# A nanobody against an Amygdalobacter tetraphosphatase

An isoleucine in a surface loop of the target sits among aromatic side chains of the starting nanobody. The target is the asymmetrical bis(5'-nucleosyl)-tetraphosphatase of Amygdalobacter. All structures and changes in binding here come from computation, not from experiment.

Target sequence: MAREKSCGAIAFTCLNGVRYYVIVQQIDGHHGFPKGHVEGDESEIMTAMREIKEETGLEPKIMHGFRYEDSYLLPNKADTLKQVIYFLAEYSNQILVPQASEIKQIELLPYDEAYQRLEYYSLKRALHLAEHFLQTSK

Starting nanobody: QVQLQESGGGLVQPGGSLRLSCIASGRTSSLYAMGWFRQVPGKERTFVSGINLDNGNTYYVNSVKGRFTISRDRAKNTVYLQMNSLKPEDTAVYYCAAQSPDGGKYYWGQGTQVTVSS

Backbone model:
């Protein structure tokens, strides 16, 4: 069984009492959170922070106590298990600029709009759990 | 060290235009991004637009898309914000910001007032 692992984060900022989530649109059109493959001996958090910076220019702070895992078989690679780890990370007062050719655009969206924008139910679930985590951790 | 100097603010009628400039001086070769923020009294400073100094990619928040354009002049170490179709809700102090690669350190200008009123 071959394995691929990616790490990223549900990044957000709060402006005037409202939470806005960072939603990236890939070149193929689907929406998600910033993420990418683990390189070398990186920890999950190191991968997430590097990929967020590479895709958005952001350097958020990872919040303790949130780690979402999604695992699935890749449809186009025989016997390959894909694992994606998402952390939760907050930023403030940072320049946001989409990076590189693989990102079509980035949106800052409040919860309901972010939820509707995400096509895959696993990502909707991750976002839902993140929002509940933030609401109950106060 | 990097110093940022904004200019171009002023009073303008709704529907009008202004062009803000931000001149960077000092160790500008270490900067990888510049952008504009704005602040209304009693509110938090909010991001408006940014530009990646290496590849030229830009970003605009939804409230200014189609009305504002960020650009740069590499020879003058200057970033511009062309603001068209101005609305009263665009009234704010506009700050230029620059980000260095080391630890995400930010440099800020002193701000320039933009007032949109009839």
């Amino acid at each position: 069984m071959a394995r691929e692992k990616s790490c990223g984060a549900i990044a957000f900022t709060c402006l005037n009492g409202v939470r806005y989530y960072v939603i990236v649109q890939q070149i193929d059109g689907h929406h998600g959170f910033p993420k990418g493959h683990v390189e070398g001996d990186e920890s999950e958090i190191m991968t997430a922070m590097r990929e967020i910076k590479e895709e958005t220019g952001l350097e958020p702070k990872i919040m303790h106590g949130f780690r979402y895992e999604d695992s699935y078989l890749l449809p186009n690679k025989a016997d390959t298990l894909k694992q994606v780890i998402y952390f939760l990370a907050e930023y403030s007062n940072q320049i946001l600029v989409p990076q590189a050719s693989e990102i079509k655009q980035i949106e800052l969206l409040p919860y309901d709009e972010a939820y509707q924008r995400l096509e895959y139910y696993s990502l909707k679930r991750a976002l839902h759990l993140a929002e509940h985590f933030l609401q109950t951790s106060k | 060290q990097v110093q940022l100097q904004e200019s171009g603010g002023g009073l303008v009628q709704p529907g009008g235009s202004l062009r803000l400039s931000c001149i960077a001086s000092g160790r500008t070769s270490s900067l990888y991004a510049m952008g504009w923020f704005r602040q209304v009294p009693g509110k938090e400073r909010t991001f408006v637009s940014g530009i990646n100094l290496d590849n030229g990619n830009t970003y605009y928040v939804n409230s200014v898309k189609g009305r504002f354009t960020i650009s740069r002049d590499r020879a003058k170490n200057t970033v511009y914000l062309q603001m068209n179709s101005l609305k009263p809700e665009d009234t704010a102090v506009y700050y230029c910001a620059a980000q260095s690669p080391d630890g995400g350190k930010y440099y800020w200008g002193q701000g320039t007032q933009v007032t949109v009123s009839s």

Residues are numbered sequentially along each chain, not by an antibody scheme. The isoleucine is target Ile95, and the binder meets it with Ala33 of CDR1, Phe37 and Phe47 of the framework, and Tyr106 of CDR3. CDR2 lies farther along the same loop, by target Pro98, while CDR3 also reaches target Glu59. Every edit is in the binder, and each variant is built on and compared with the template, the best design so far.

## CDR3 and the rim around target Glu59

The predicted effect of Q99K/G103P on affinity is beneficial. Binder Gln99 only grazes target Gly57, Glu59 and Ile95, whereas the positively charged Lys99 forms a salt bridge with Glu59. Binder Pro103 brushes Glu59 much as the glycine does, and binder Tyr59 loses a hydrogen bond to the backbone of target Ile106. The charge pair is a plausible source of the gain, though proline may also stiffen CDR3. Both edits enter the template.

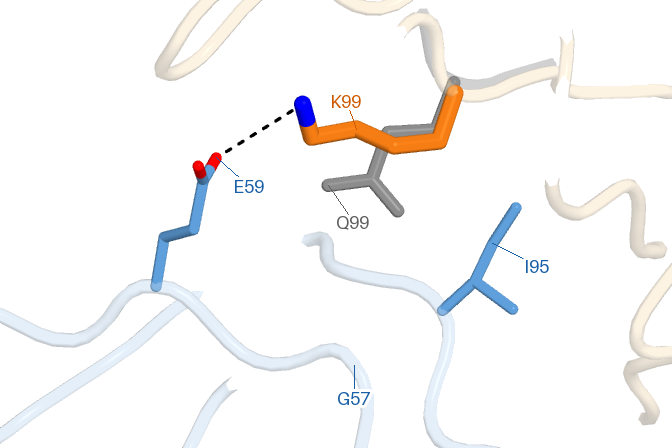
Q99K beside target Gly57, Glu59 and Ile95, with the old side chain gray, the new one orange and target residues blue. Only one of the repeated predictions is pictured each time, with dashes for its possible hydrogen bonds; the description keeps to bonds found in a majority of the models.

Under N52R/P103G, predicted binding is far worse. The template's Asn52, in CDR2, hydrogen-bonds to target Gln99, but the variant cannot be placed reliably on the target. Arginine may be too long for that spot, although the restored glycine in CDR3 could also contribute.

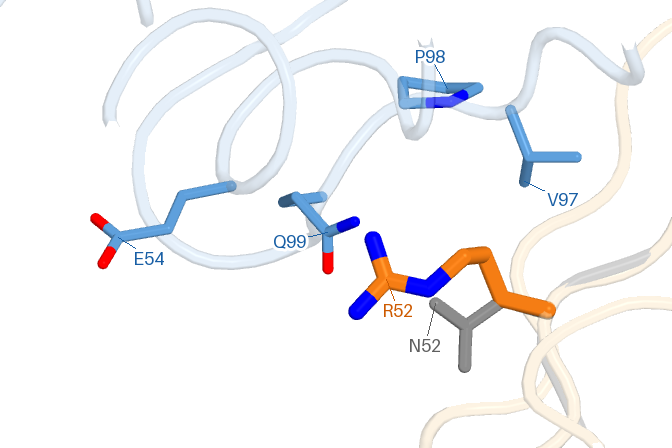
N52R laid onto the template's pose, with target Glu54, Val97, Pro98 and Gln99.

Per the model, Y32F/P103G probably impairs recognition of the target. Binder Tyr32 lightly touches target Lys53 and Gly57, while Phe32, lacking the hydroxyl, rests against target Gln99. Position 103 still skims target Glu59, and binder Lys99 gains a hydrogen bond to the Gly57 backbone. These contacts do not explain the decline. They do show that glycine at 103 allows a defined complex, which casts more suspicion on Arg52 in the previous variant.

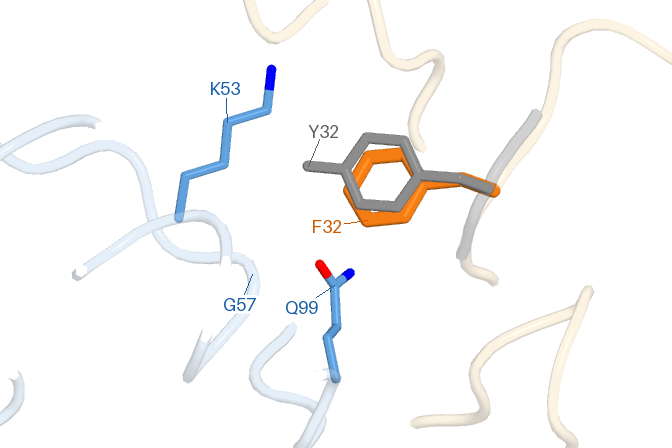
Y32F with target Lys53, Gly57 and Gln99.

Given K99L/G104H, the variant is expected to fall far short of the template, and its position on the target is uncertain. In the template, both residues engage target Glu59, Lys99 through its charge and Gly104 through a backbone hydrogen bond. Leucine cannot form the salt bridge, and histidine may disfavor a backbone shape open to glycine.

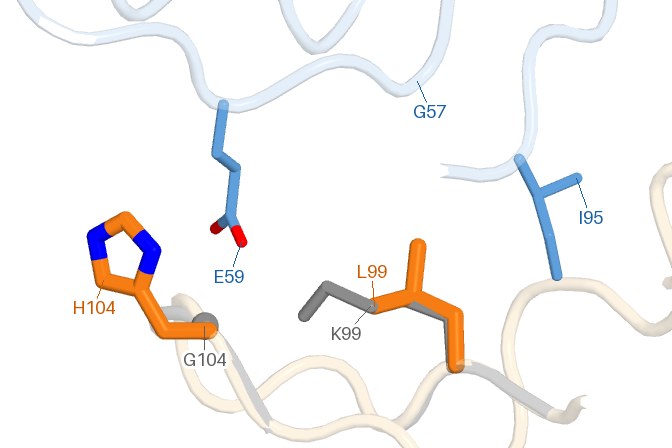
G104H and K99L laid onto the template's pose, with target Gly57, Glu59 and Ile95.

## CDR2 and the stretch around target Pro98

The computed binding verdict on Y59E/G104T is much worsened, with no dependable model of the complex. In the template, binder Tyr59 covers target Leu96, Val97, Pro98 and Ile106. Glutamate would put a charge on this nonpolar patch, while the branched threonine could strain the backbone that bonds to target Glu59. Either edit might be responsible.

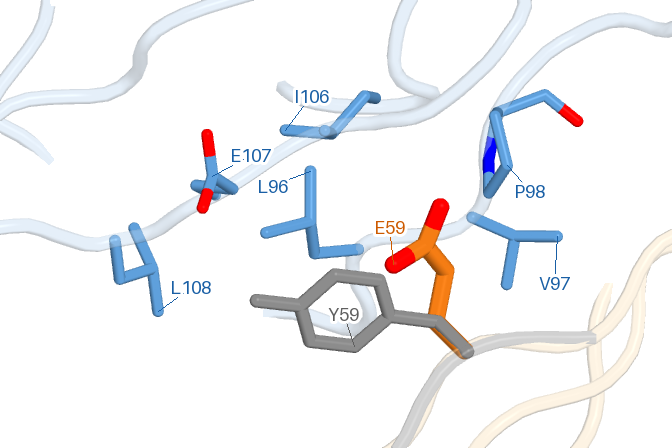
Y59E laid onto the template's pose, with target Leu96, Val97, Pro98 and Ile106.

For N57D/Y106V, the expected effect on affinity is strongly detrimental, and no trustworthy arrangement emerges. Binder Asn57 hydrogen-bonds to the backbone of target Pro98, which can only accept such a bond, and charged aspartate has no side-chain hydrogen to donate. Binder Tyr106 lies against target Gln94 and Ile95 and hydrogen-bonds to the Ile95 backbone, a reach that valine probably cannot match.

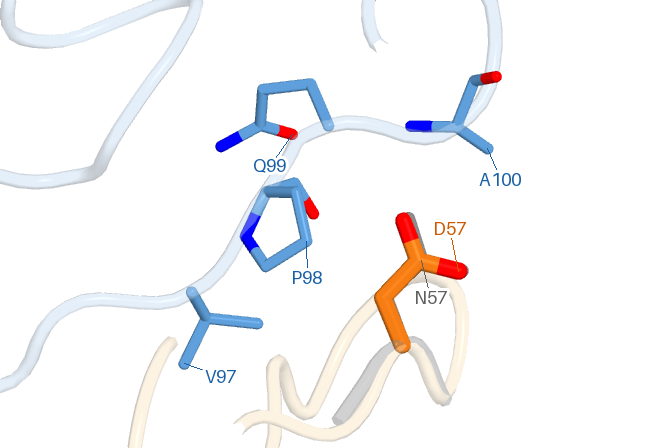
N57D laid onto the template's pose, with target Val97, Pro98, Gln99 and Ala100.

With Y59H/K99L, modelled binding is much worse, and the docking is unresolved. Histidine offers a smaller, more polar ring to the patch around target Leu96, and leucine again removes the charge facing target Glu59. Both variants carrying K99L fare badly, which suggests that the salt bridge matters, though each has another edit.

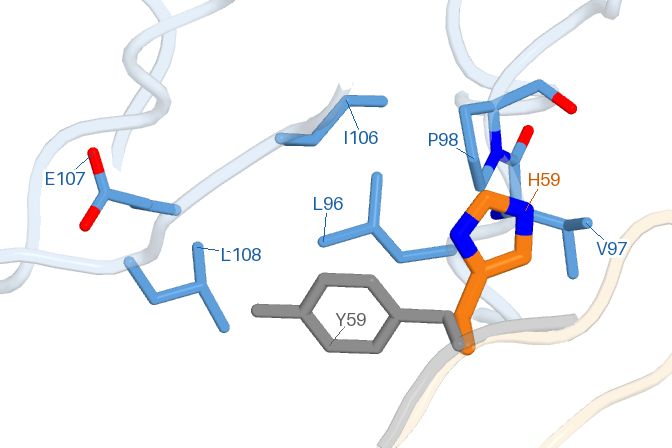
Y59H laid onto the template's pose, with target Leu96, Val97, Pro98 and Ile106.

The model indicates that N52T/N57Y probably impairs recognition severely, and it settles on no clear binding mode. The template's asparagines hydrogen-bond to target Gln99 and the Pro98 backbone. Threonine branches close to the main chain and tyrosine is much bulkier, so this pair may not fit the close polar approach.

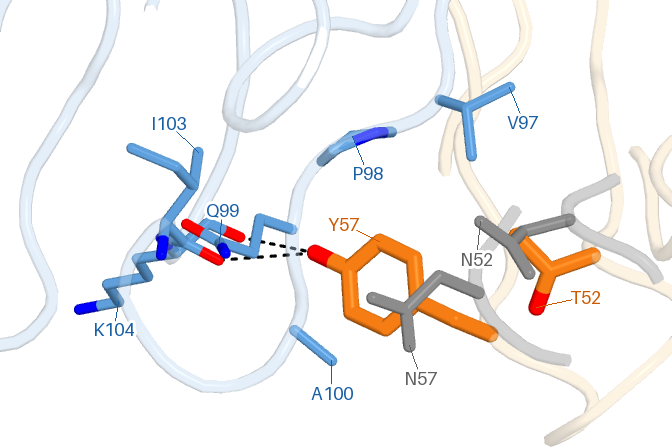
N57Y and N52T with target Val97, Pro98, Gln99 and Ala100.

## CDR3 and the surroundings of target Ile95

With D102S alone, the variant is expected to bind far less well than the template. Binder Asp102 is only marginally in contact with target Glu59, and Ser102 has no consistent partner. Elsewhere, binder Asn52 loses its bond to target Gln99, while framework Lys43 and Thr46 gain contact with target Asn16 and Leu15. The local contacts do not account for so large a loss. The aspartate may help to shape CDR3.

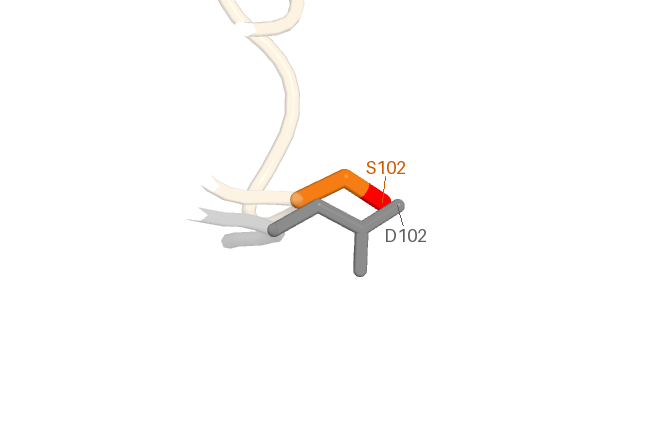
D102S, with no target residue close enough to be drawn.

For A33L/N52Q, the predicted verdict is sharply worsened binding, without a credible placement. The small binder Ala33 sits directly against target Ile95, where leucine may find no room. Glutamine keeps the amide of Asn52 but extends it by a carbon, possibly past the geometry needed to bond with target Gln99.

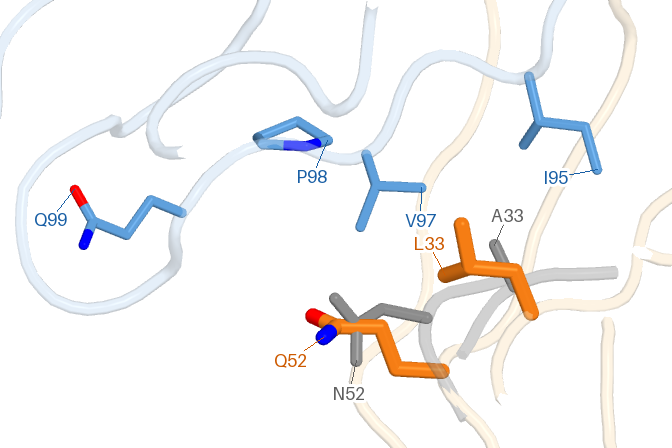
N52Q and A33L with target Ile95, Val97, Pro98 and Gln99.

The modelled effect of I51A/Y106R on affinity is heavily detrimental, and the complex is poorly defined. Binder Ile51 hardly meets target Val97, so shortening it may matter more to the nanobody's own packing. Arginine can donate hydrogen bonds, but it brings charge and flexibility where the Tyr106 ring lies against target Gln94 and Ile95.

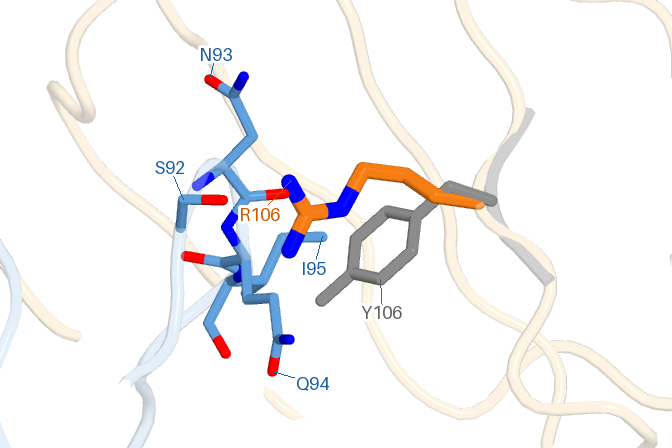
Y106R laid onto the template's pose, with target Ser92, Asn93, Gln94 and Ile95.

Under Y106L, computed binding is far worse, again with no reliable docking. This variant isolates binder Tyr106. Leucine is hydrophobic but has neither ring nor hydroxyl, so the site by target Ile95 appears to need the tyrosine's shape, its hydrogen bonding, or both. That reading also fits the valine and arginine variants.

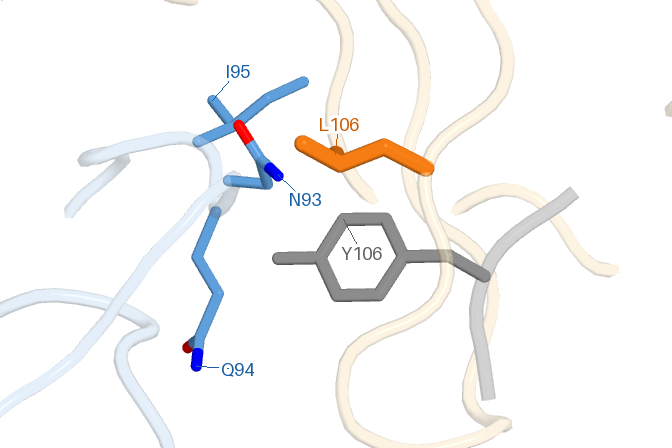
Y106L with target Asn93, Gln94 and Ile95.

According to the model, Y32F/G104Y probably impairs recognition greatly. Binder Tyr104 leans on target Glu59 in place of glycine's backbone hydrogen bond. Phe32 trades slight contact with target Lys53 and Gly57 for slight contact with target Gln99, and binder Asn52 gains packing against target Val97. The lost bond may outweigh the added packing, but Y32F also appears in an earlier weaker variant and could share the blame.

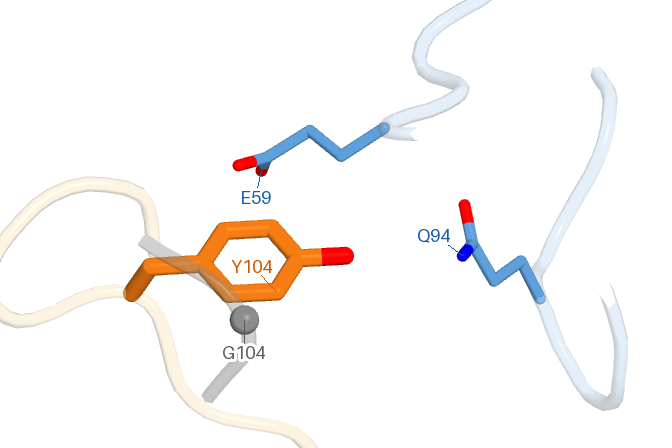
G104Y with target Glu59 and Gln94, the old binder laid onto the new pose.

## The CDR loops along the target surface

Given N52S/D54K, the variant is expected to surpass the template in binding. Binder Ser52 keeps the hydrogen bond to target Gln99 and also nestles against Val97. Lys54 just reaches Gln99, where Asp54 has no lasting contact. Binder Asn57 now packs against target Pro98 as binder Tyr59 leaves it, and binder Lys99 adds packing with target Glu59. A small, unbranched serine may let CDR2 sit closer than arginine, glutamine or threonine would, but the charge reversal at 54 could matter as much. Both edits are carried forward.

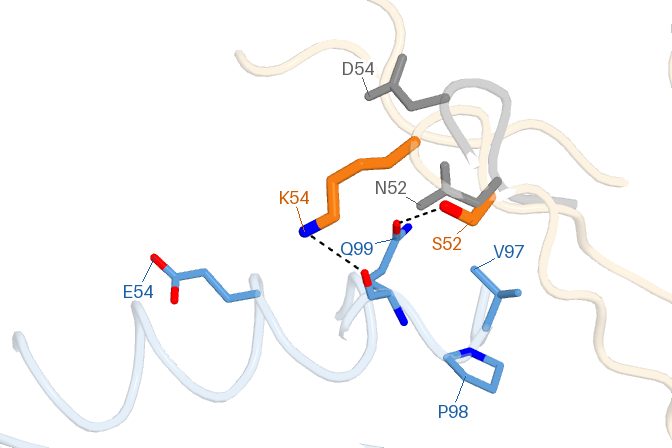
N52S and D54K with target Glu54, Val97, Pro98 and Gln99.

The modelled verdict on M34F/G35S is worsened binding. Binder Met34 and Gly35 each graze target Ile95. Neither replacement keeps a regular contact, and the nanobody docks differently. Both edits add bulk at the base of CDR1, which may alter the surface that receives Ile95.

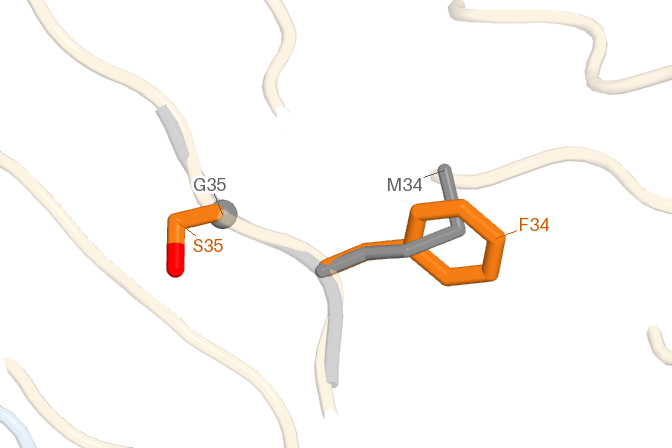
M34F and G35S, the old binder laid onto the new pose, with no target residue close enough to be drawn.

The effect of Y59M on affinity is predicted to be beneficial. Binder Met59 retains the tyrosine's contacts with target Leu96, Val97 and Ile106 and extends to Glu107. Binder Tyr32 gains a backbone hydrogen bond to target Gln99 and Thr46 meets target Leu15, while binder Lys99 gives up its extra packing with target Glu59. A flexible nonpolar chain seems to suit this patch, consistent with the poor showing of the glutamate and histidine variants. Met59 joins the template.

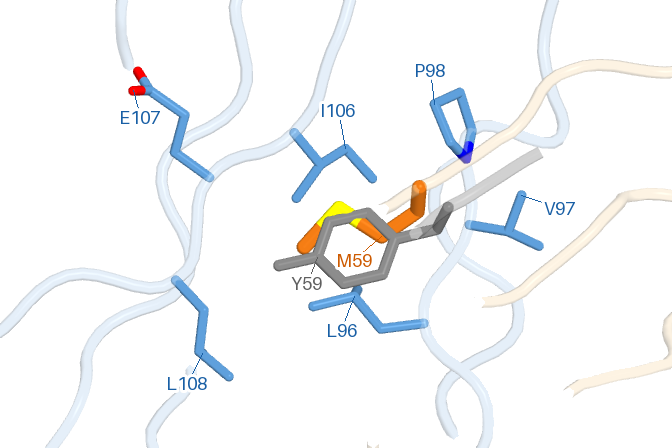
Y59M with target Leu96, Val97, Ile106 and Glu107.

Under P103W, predicted binding is essentially unaffected. Binder Trp103 lies against target Met49 and Glu59, where proline only brushes Glu59, and binder Lys99 regains packing with Glu59. The added contact brings no clear benefit, perhaps because it is offset by the loss of proline's rigidity. The template keeps Pro103.

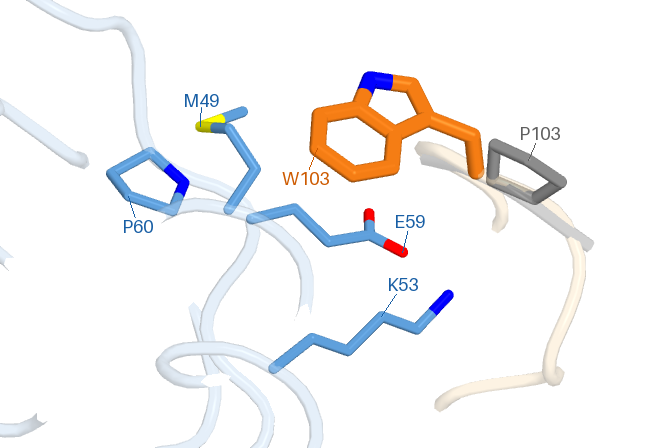
P103W with target Met49, Lys53, Glu59 and Pro60.

## What this target wants

The best design carries N52S/D54K/Y59M/Q99K/G103P. It is predicted to bind far better than the start, and its interface is modelled with confidence.

Final nanobody: QVQLQESGGGLVQPGGSLRLSCIASGRTSSLYAMGWFRQVPGKERTFVSGISLKNGNTMYVNSVKGRFTISRDRAKNTVYLQMNSLKPEDTAVYYCAAKSPDPGKYYWGQGTQVTVSS

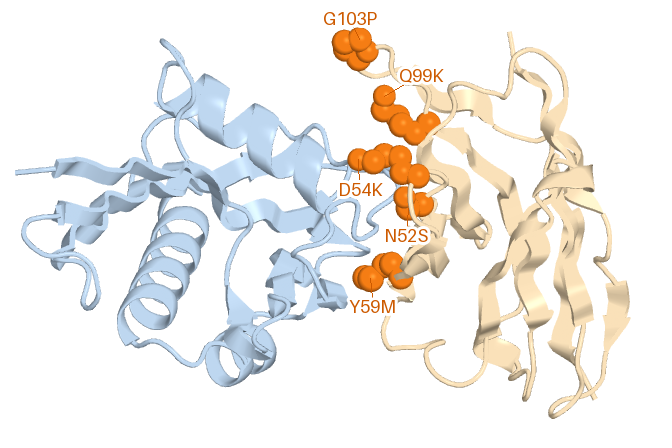
The whole final complex, target pale blue and binder pale orange, with side chains that differ from the start as orange spheres.

The predictions favor a binder that encloses target Ile95 with a small Ala33 and the aromatic Phe37, Phe47 and Tyr106. The evidence is clearest for Tyr106, which combines packing with a hydrogen bond to the target's backbone. The framework extends this surface, with Arg45 and Trp108 at target Asn93, and Glu44 and Thr46 at target Asn16 and Leu15.

In CDR2, they favor flexible, nonpolar methionine at 59, against target Leu96, Val97 and Ile106. Polar residues line target Pro98 and Gln99: a small Ser52, with Lys54, Asn55 and Asn57 hydrogen-bonding to the backbone. In CDR3, they favor Lys99 paired with target Glu59, despite the like charge of nearby target Lys53, together with Gly104 and Asp102. Position 103 accepts proline or tryptophan.

The predictions argue most directly against leucine at 106 and serine at 102. Paired edits give less certain warnings against losing the charge at 99 or the hydroxyl at 32, placing glutamate or histidine at 59, replacing Asn57, using long or branched side chains at 52, and adding bulk at 33 to 35 or 104.